Biochemist: The target is a DUF721 domain-containing protein from Actinomycetota: MKEIEDIGSIIDLVVARMDINTKLKTSGIFNHWEEIVGKEIAKRSRPDKLVHKILYISVSTSTWANELSLMSEKLIKNINSFAGEEIVGSLRFKADL

The starting antibody Fv, with heavy (HC) and light (LC) chains each numbered sequentially, is: VH: QVQLQESGPGLVKPSETLSLTCTVSGFSLSNYAMHWVRQAPGKGLEWLGVIYSSGSTYYNTPFTSRLTISVDTSKNQFSLKLSSVTAADTAVYYCARQDFGLFDHWGQGTLVTVSS VL: EIVLTQSPDFQSVTPKEKVTITCRASQSVGKNLHWYQQKPDQSPKLLIKHASTLQSGIPSRFSGSGSGTDFTLTINSLEAEDAATYYCQQGRTLPWTFGQGTKLEIK

This is the structural model for those sequences.
Amino acid sequence: MKEIEDIGSIIDLVVARMDINTKLKTSGIFNHWEEIVGKEIAKRSRPDKLVHKILYISVSTSTWANELSLMSEKLIKNINSFAGEEIVGSLRFKADL
Amino acid sequence: QVQLQESGPGLVKPSETLSLTCTVSGFSLSNYAMHWVRQAPGKGLEWLGVIYSSGSTYYNTPFTSRLTISVDTSKNQFSLKLSSVTAADTAVYYCARQDFGLFDHWGQGTLVTVSS
Amino acid sequence: EIVLTQSPDFQSVTPKEKVTITCRASQSVGKNLHWYQQKPDQSPKLLIKHASTLQSGIPSRFSGSGSGTDFTLTINSLEAEDAATYYCQQGRTLPWTFGQGTKLEIK
């Protein structure tokens, strides 16, 4: 059970803990989206999922997708600052709201 | 149990480097951004800067040329160095743990006096 | 940089009265505005997070409201132990900033 032939188990626990931390911070970003991006951007966007440091964001129009893409560095900085970890490396926008 | 404790010399001479360490327990530095905040006697709180678990930092504008924040996760410590200090740097220095835009845990603070 | 201006700087209040402290931000911070209590010779303590959410363990006489640029901390039925300095803090935009503080005395 918790004996030492459990090096694989120790690695699995570390991996599971890292996944849990990322899920908690992702949930925090999603639950506080307006606080992070501001009221105007939040009206026209919604975070969808975070996969391998890529945050997918649904937006209301292709014009907004283009506008937010130009702001990607600032958005990533604000998201990661809020989360307290650099969990987002890039953004992907879809005009599907 | 989350705990943060500042340590370092309480007296630093002008023009020298102020050096402080924050030792943490009850959580992993690899999962949290950590901050330094100071408070001059009788004055308000002043944010100094942050270090992320990656080692990336951001310093408040007045301190960009003098401030270094670093982290040693193997020792559960992160540190502050402030170079070329003057009497204006006399303050209580706090370390603080970030939680979604705020500070959920603070150290007890350590007074650093800059004097000849 | 987002400047936070608290009002008043100082207030002396009779026990059991209602106290209101305001914080005005120079730019919108949404709800990313938090309140701390600091008693003499102690570190700050988190009271209210995200404008209106009461931190665990904080008495229900404390409440917060506001969004954008105008925020209020309210203490209903003030108690002697509430004598402290209160700070607002924004966490939306680096550098993070604090208000200048409101010192509250009882009597």
């Amino acid at each position: 059970m918790k004996e030492i032939e459990d090096i694989g188990s120790i690695i699995d626990l570390v991996v599971a803990r890292m996944d849990i931390n990322t899920k908690l911070k992702t949930s925090g970003i999603f639950n506080h989206w307006e606080e992070i991006v501001g009221k105007e951007i939040a009206k026209r966007s919604r975070p969808d999922k975070l996969v391998h440091k890529i945050l997918y964001i649904s937006v209301s129009t292709s014009t907004w997708a283009n506008e937010l893409s130009l702001m990607s560095e600032k958005l990533i900085k604000n998201i990661n600052s809020f989360a307290g970890e650099e969990i987002v490396g890039s953004l992907r926008f879809k005009a599907d709201l | 149990q989350v705990q943060l404790q500042e340590s370092g010399p309480g007296l630093v001479k002008p023009s020298e480097t102020l050096s402080l360490t924050c030792t943490v327990s009850g959580f992993s530095l690899s999962n949290y951004a950590m901050h330094w905040v100071r408070q001059a006697p009788g004055k308000g709180l002043e944010w100094l800067g942050v270090i992320y678990s990656s080692g990336s930092t951001y310093y408040n504008t007045p301190f960009t040329s003098r401030l270094t924040i670093s982290v040693d996760t193997s020792k559960n410590q992160f540190s502050l160095k402030l170079s070329s200090v003057t009497a204006a740097d006399t303050a209580v220095y706090y370390c603080a743990r970030q939680d979604f835009g705020l500070f959920d845990h603070w150290g007890q603070g350590t007074l650093v006096t800059v004097s000849s | 940089e987002i400047v936070l201006t608290q009002s008043p700087d100082f207030q002396s209040v009779t026990p059991k009265e209602k106290v209101t402290i305001t914080c005005r931000a120079s730019q919108s911070v949404g709800k990313n505005l938090h309140w701390y209590q600091q008693k003499p010779d102690q570190s700050p303590k988190l009271l209210i997070k995200h404008a209106s959410t009461l931190q665990s363990g904080i008495p229900s006489r404390f409440s917060g409201s506001g969004s954008g640029t105008d925020f209020t901390l309210t203490i209903n039925s003030l108690e002697a132990e509430d004598a402290a300095t209160y700070y607002c803090q924004q966490g939306r935009t680096l550098p993070w900033t604090f208000g200048q503080g409101t010192k509250l005395e009882i009597k």

Structural biologist: All structures and binding outcomes here are predicted, not measured.

Biochemist: Is the HC F100Y variant better, worse or the same as the starting design?

Structural biologist: Worse, by prediction. HC F100, in CDR-H3, rests against target K25, G28, F82 and A83, while the tyrosine variant cannot be placed reliably. Its added hydroxyl may be hard to accommodate in this setting.

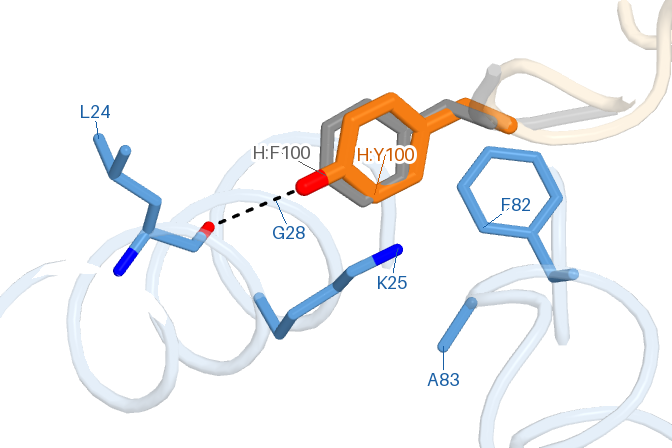
HC F100Y, with the old side chain gray, the new one orange, and target K25, G28, F82 and A83 blue. The close-ups each come from a single predicted structure, whose polar contacts are dashed; the discussion ignores those that don't recur across predictions.

Biochemist: Does LC W96S strengthen the hold on the target?

Structural biologist: No, predicted binding gets far weaker. This CDR-H3-independent contact is slight, with LC W96 in CDR-L3 only grazing target S81, yet serine leaves the pose uncertain. That contact hardly explains the loss; the large ring may support neighboring loops.

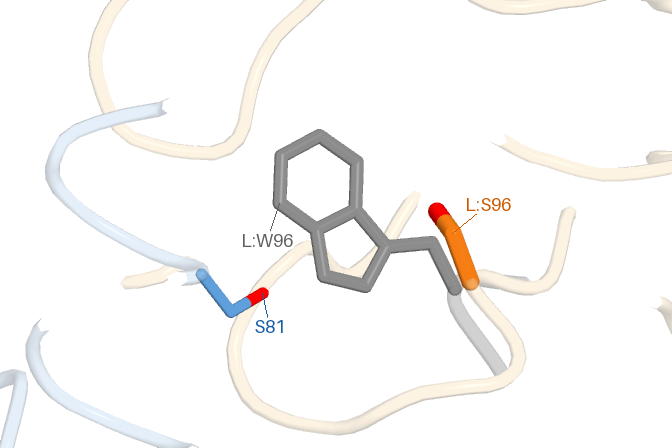
LC W96S near target S81.

Biochemist: Is HC G101A an improvement or a regression?

Structural biologist: A predicted improvement, making it the current lead. Glycine in CDR-H3 just brushes target F82, whereas alanine lies against it and forms a backbone-to-backbone hydrogen bond. The methyl probably fills a small space and steadies the loop. Meanwhile, LC N32 shifts from target F82 to E35, LC K31 loses target E35, and HC Q98 loses its bond to target F82.

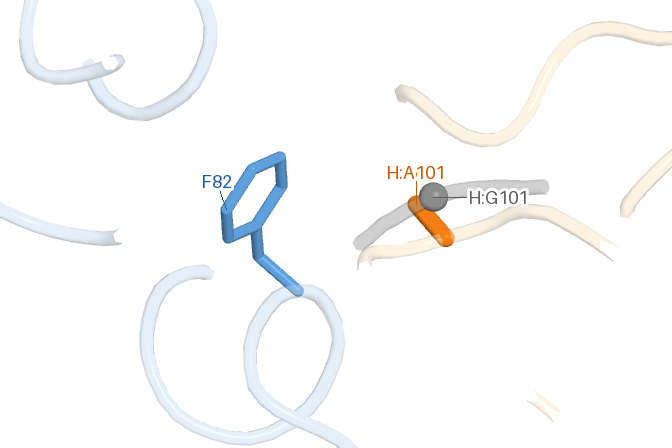
HC G101A beside target F82.

Biochemist: Does LC N32Y give the target a stronger partner than the current lead?

Structural biologist: No, a much weaker one in the model. LC N32, in CDR-L1, touches target E35 and shares a backbone hydrogen bond with it. Tyrosine yields no dependable arrangement, perhaps because its ring needs too much room.

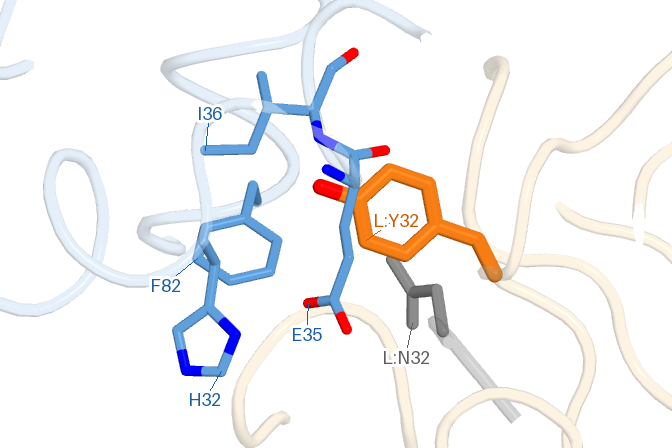
LC N32Y among target H32, E35, I36 and F82.

Biochemist: True or false: HC N31D strengthens binding.

Structural biologist: False; computed binding falls sharply. HC N31, in CDR-H1, meets target N21 and makes a backbone hydrogen bond to target K25. With aspartate the placement becomes doubtful. The two side chains are similarly shaped, so the new charge is a plausible cause.

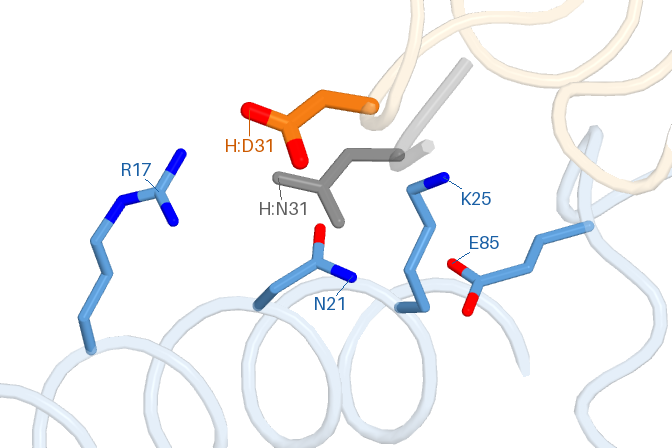
HC N31D with target R17, N21, K25 and E85.

Biochemist: Choose one label for HC S54N: beneficial, detrimental or neutral.

Structural biologist: Strongly detrimental, as modelled. In the current lead, this CDR-H2 serine only skims target E86, and the asparagine variant has no convincing fit. So light a contact leaves the size of the loss unexplained.

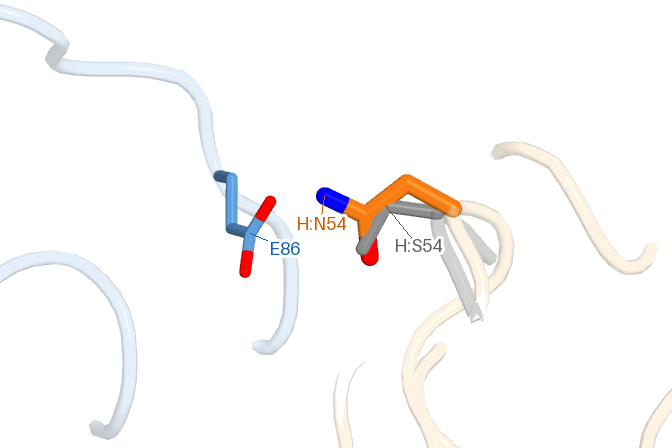
HC S54N, laid onto the earlier design's pose, near target E86.

Biochemist: Is HC S56H with LC N32R better, worse or the same as the current lead?

Structural biologist: Far worse, by prediction. HC S56, in CDR-H2, lightly touches target E86, while LC N32 bonds to target E35. Arginine might seem suited to a glutamate neighbor, but the variant has no trustworthy pose. Both mutations add bulk, and either could be responsible.

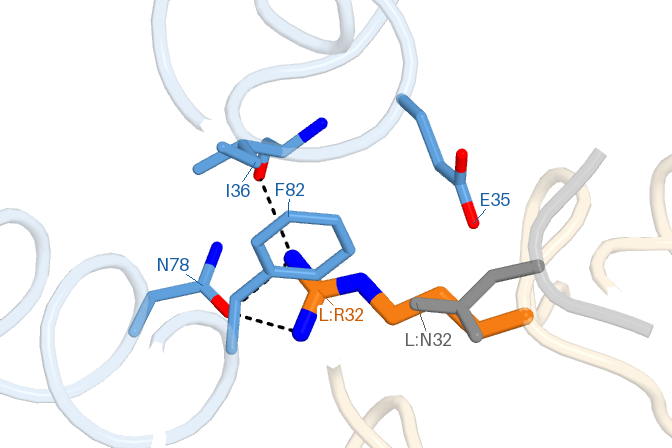
LC N32R among target E35, I36, N78 and F82.

Biochemist: Does HC N31D with LC H50I tighten the hold?

Structural biologist: No, expected binding is far weaker. LC H50, in CDR-L2, contacts target H32 and F82 and hydrogen-bonds to target E35, a bond isoleucine's side chain cannot make. The complex becomes uncertain, but HC N31D does that alone, so isoleucine's own effect is unknown.

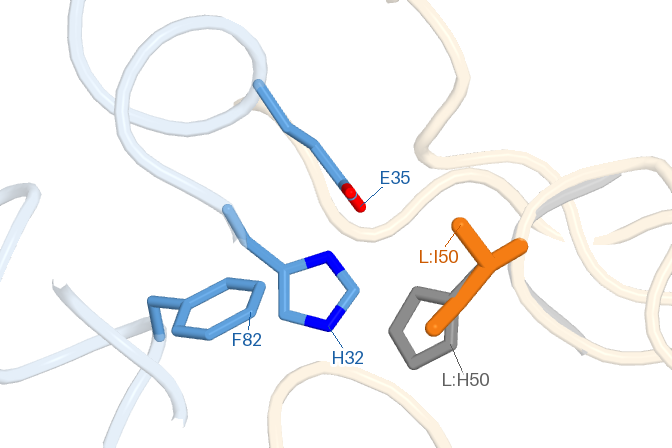
LC H50I, laid onto the earlier design's pose, with target H32, E35 and F82.

Biochemist: Is HC F100S an improvement or a regression?

Structural biologist: A large predicted regression. Phenylalanine covers target K25, G28 and F82, and with serine no clear binding mode emerges. A small polar group probably cannot replace that broad nonpolar surface.

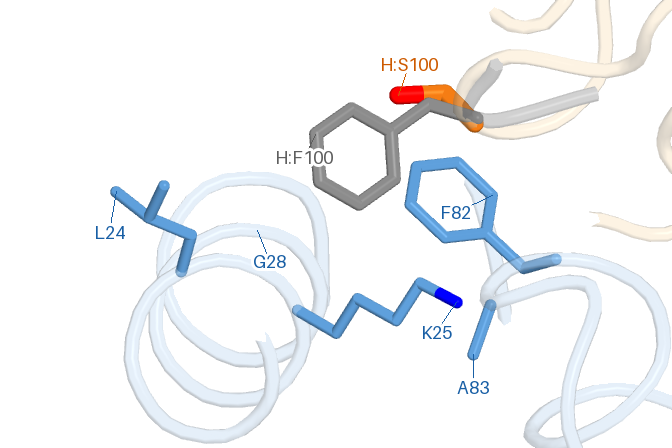
HC F100S near target K25, G28 and F82.

Biochemist: Does HC A101V make a stronger partner?

Structural biologist: No, a far weaker one, as computed. Alanine fits against target F82 with their backbones bonded, whereas the valine variant cannot be positioned confidently. Its branched side chain may crowd that close approach.

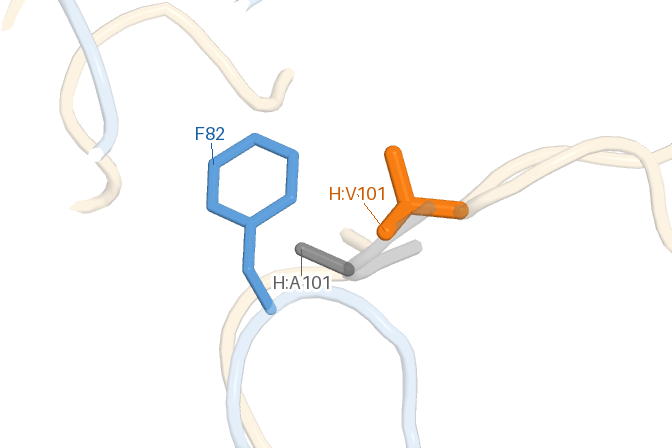
HC A101V beside target F82.

Biochemist: True or false: HC Q98I strengthens binding.

Structural biologist: False; predicted binding drops steeply. HC Q98, in CDR-H3, hydrogen-bonds to the backbone of target S81. Isoleucine lacks the amide for that job, which may be why its pose is unresolved.

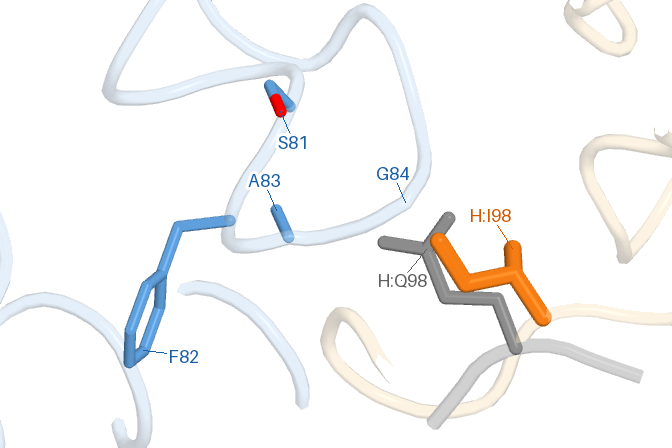
HC Q98I with target S81, F82, A83 and G84.

Biochemist: Is HC F100Y with LC T93D beneficial, detrimental or neutral?

Structural biologist: Beneficial in the model, and both join HC G101A in the current lead. LC T93, in CDR-L3, has no consistent target contact, but aspartate forms a salt bridge with target K74 and a hydrogen bond to target N78. HC Y100 keeps target F82 and trades target K25 and G28 for H32.

Elsewhere, LC L94 gains target K77 and S81, LC H50 shifts its packing from target F82 to E35, and HC A101 and LC N32 lose their backbone hydrogen bonds. The charge pair is a tempting explanation, since tyrosine alone fares worse in the starting design, but neither mutation is isolated in this background.

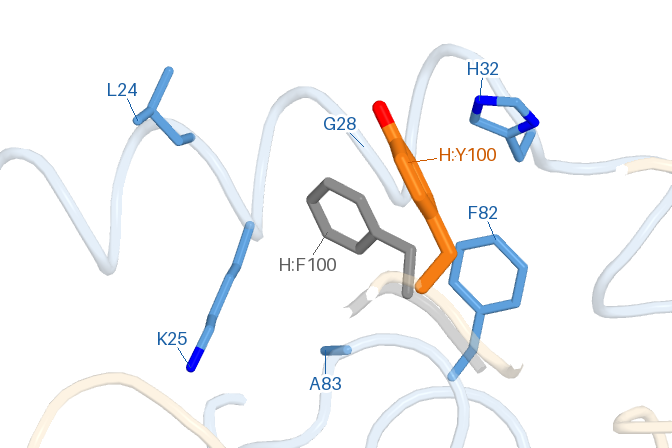
HC F100Y among target K25, G28, H32 and F82.

Biochemist: Is LC D93L better, worse or the same as the current lead?

Structural biologist: Worse, by prediction. Leucine loses the salt bridge to target K74 and merely grazes target N78, without a hydrogen bond. That suggests this polar patch prefers a carboxylate to a hydrocarbon of similar shape.

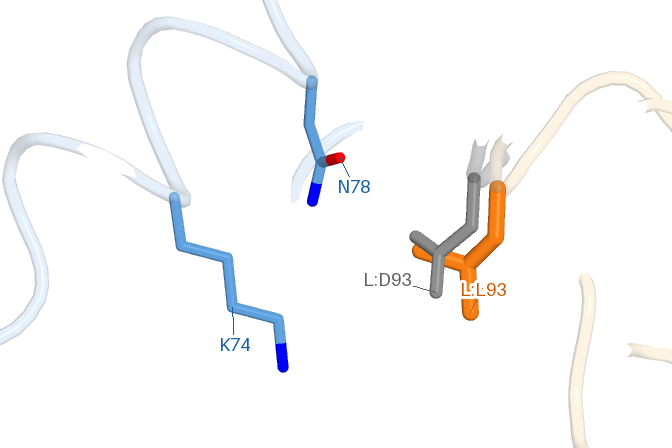
LC D93L near target K74 and N78.

Biochemist: Does HC A101L strengthen the hold?

Structural biologist: No, modelled binding gets much weaker. Alanine nestles against target F82, while leucine leaves no reliable fit. Together with valine, this suggests room for little more than a methyl.

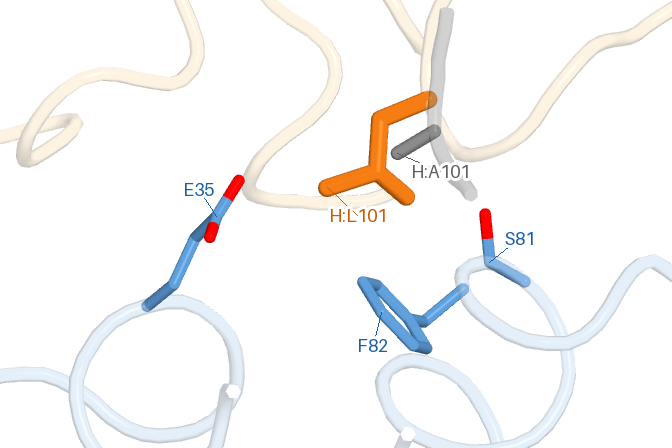
HC A101L with target E35, S81 and F82.

Biochemist: Is HC N31P with LC L94V an improvement or a regression?

Structural biologist: A large computed regression. Proline retains the contact with target N21 and the backbone bond to target K25, and HC Q98 regains its bond to target F82. In CDR-L3, however, valine scarcely reaches target K77 and S81, where leucine sits snugly. Lost packing could matter, as could proline's rigidity; this variant cannot separate them.

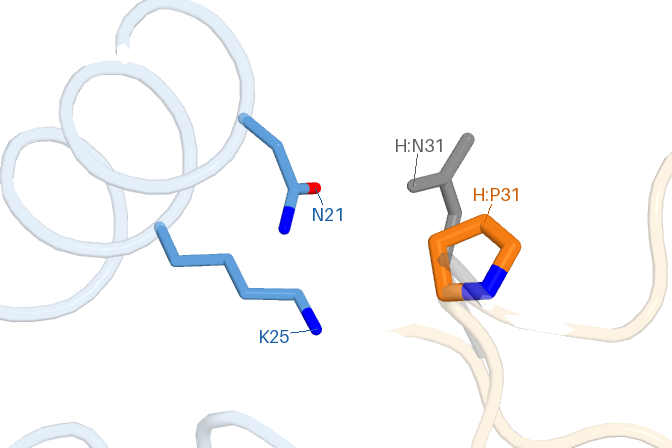
HC N31P beside target N21 and K25.

Biochemist: Does LC G30S give the target a stronger partner?

Structural biologist: Yes, a far stronger one by prediction, and it becomes the current lead. Glycine in CDR-L1 makes no lasting contact, whereas serine hydrogen-bonds to the backbone of target E34 and rests against target E35. Its small hydroxyl-bearing side chain seems to add an anchor without crowding the helix.

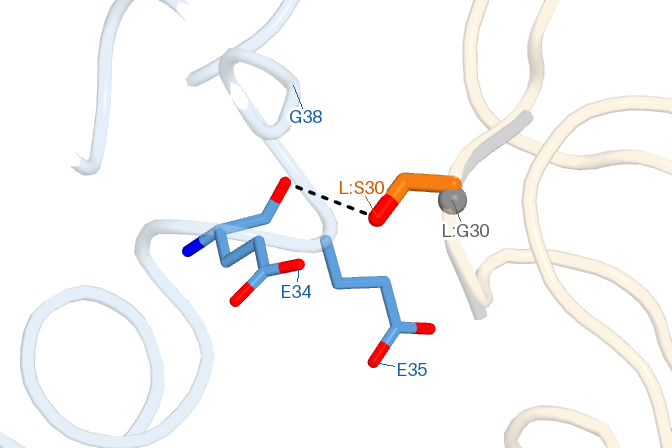
LC G30S near target E34, E35 and G38.

Biochemist: Which design is best overall?

Structural biologist: The one carrying HC F100Y, HC G101A, LC G30S and LC T93D. It has a confidently modelled interface and is predicted to bind far better than the start: VH: QVQLQESGPGLVKPSETLSLTCTVSGFSLSNYAMHWVRQAPGKGLEWLGVIYSSGSTYYNTPFTSRLTISVDTSKNQFSLKLSSVTAADTAVYYCARQDYALFDHWGQGTLVTVSS VL: EIVLTQSPDFQSVTPKEKVTITCRASQSVSKNLHWYQQKPDQSPKLLIKHASTLQSGIPSRFSGSGSGTDFTLTINSLEAEDAATYYCQQGRDLPWTFGQGTKLEIK

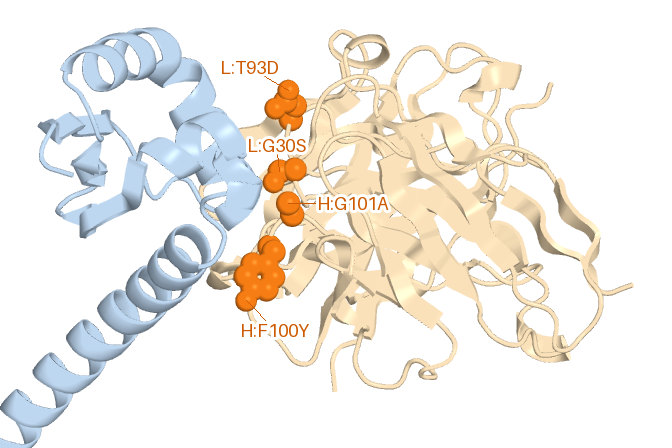
The whole final complex, with the target pale blue, the binder pale orange and side chains that differ from the start as orange spheres.

Biochemist: What does this target want from a binder?

Structural biologist: The predictions favor close packing around target F82, with an aromatic ring at HC 100 and alanine at HC 101. Around that center they favor polar anchors: serine at LC 30 for target E34 and E35, aspartate at LC 93 for target K74 and N78, and glutamine at HC 98 for the backbone of target S81.

The modelled interface also keeps LC N32 and H50 at target E35, LC L94 at target K77 and S81, HC N31 at target N21 and K25, HC A33 and Y52 at target G84, and the hydroxyls of HC S54 and S56 at target E86.

The predictions disfavor larger side chains at HC 101, HC 54 and LC 32, aspartate at HC 31, nonpolar replacements for HC Q98 or LC D93, and exchanging the rings at HC 100 or LC 96 for serine.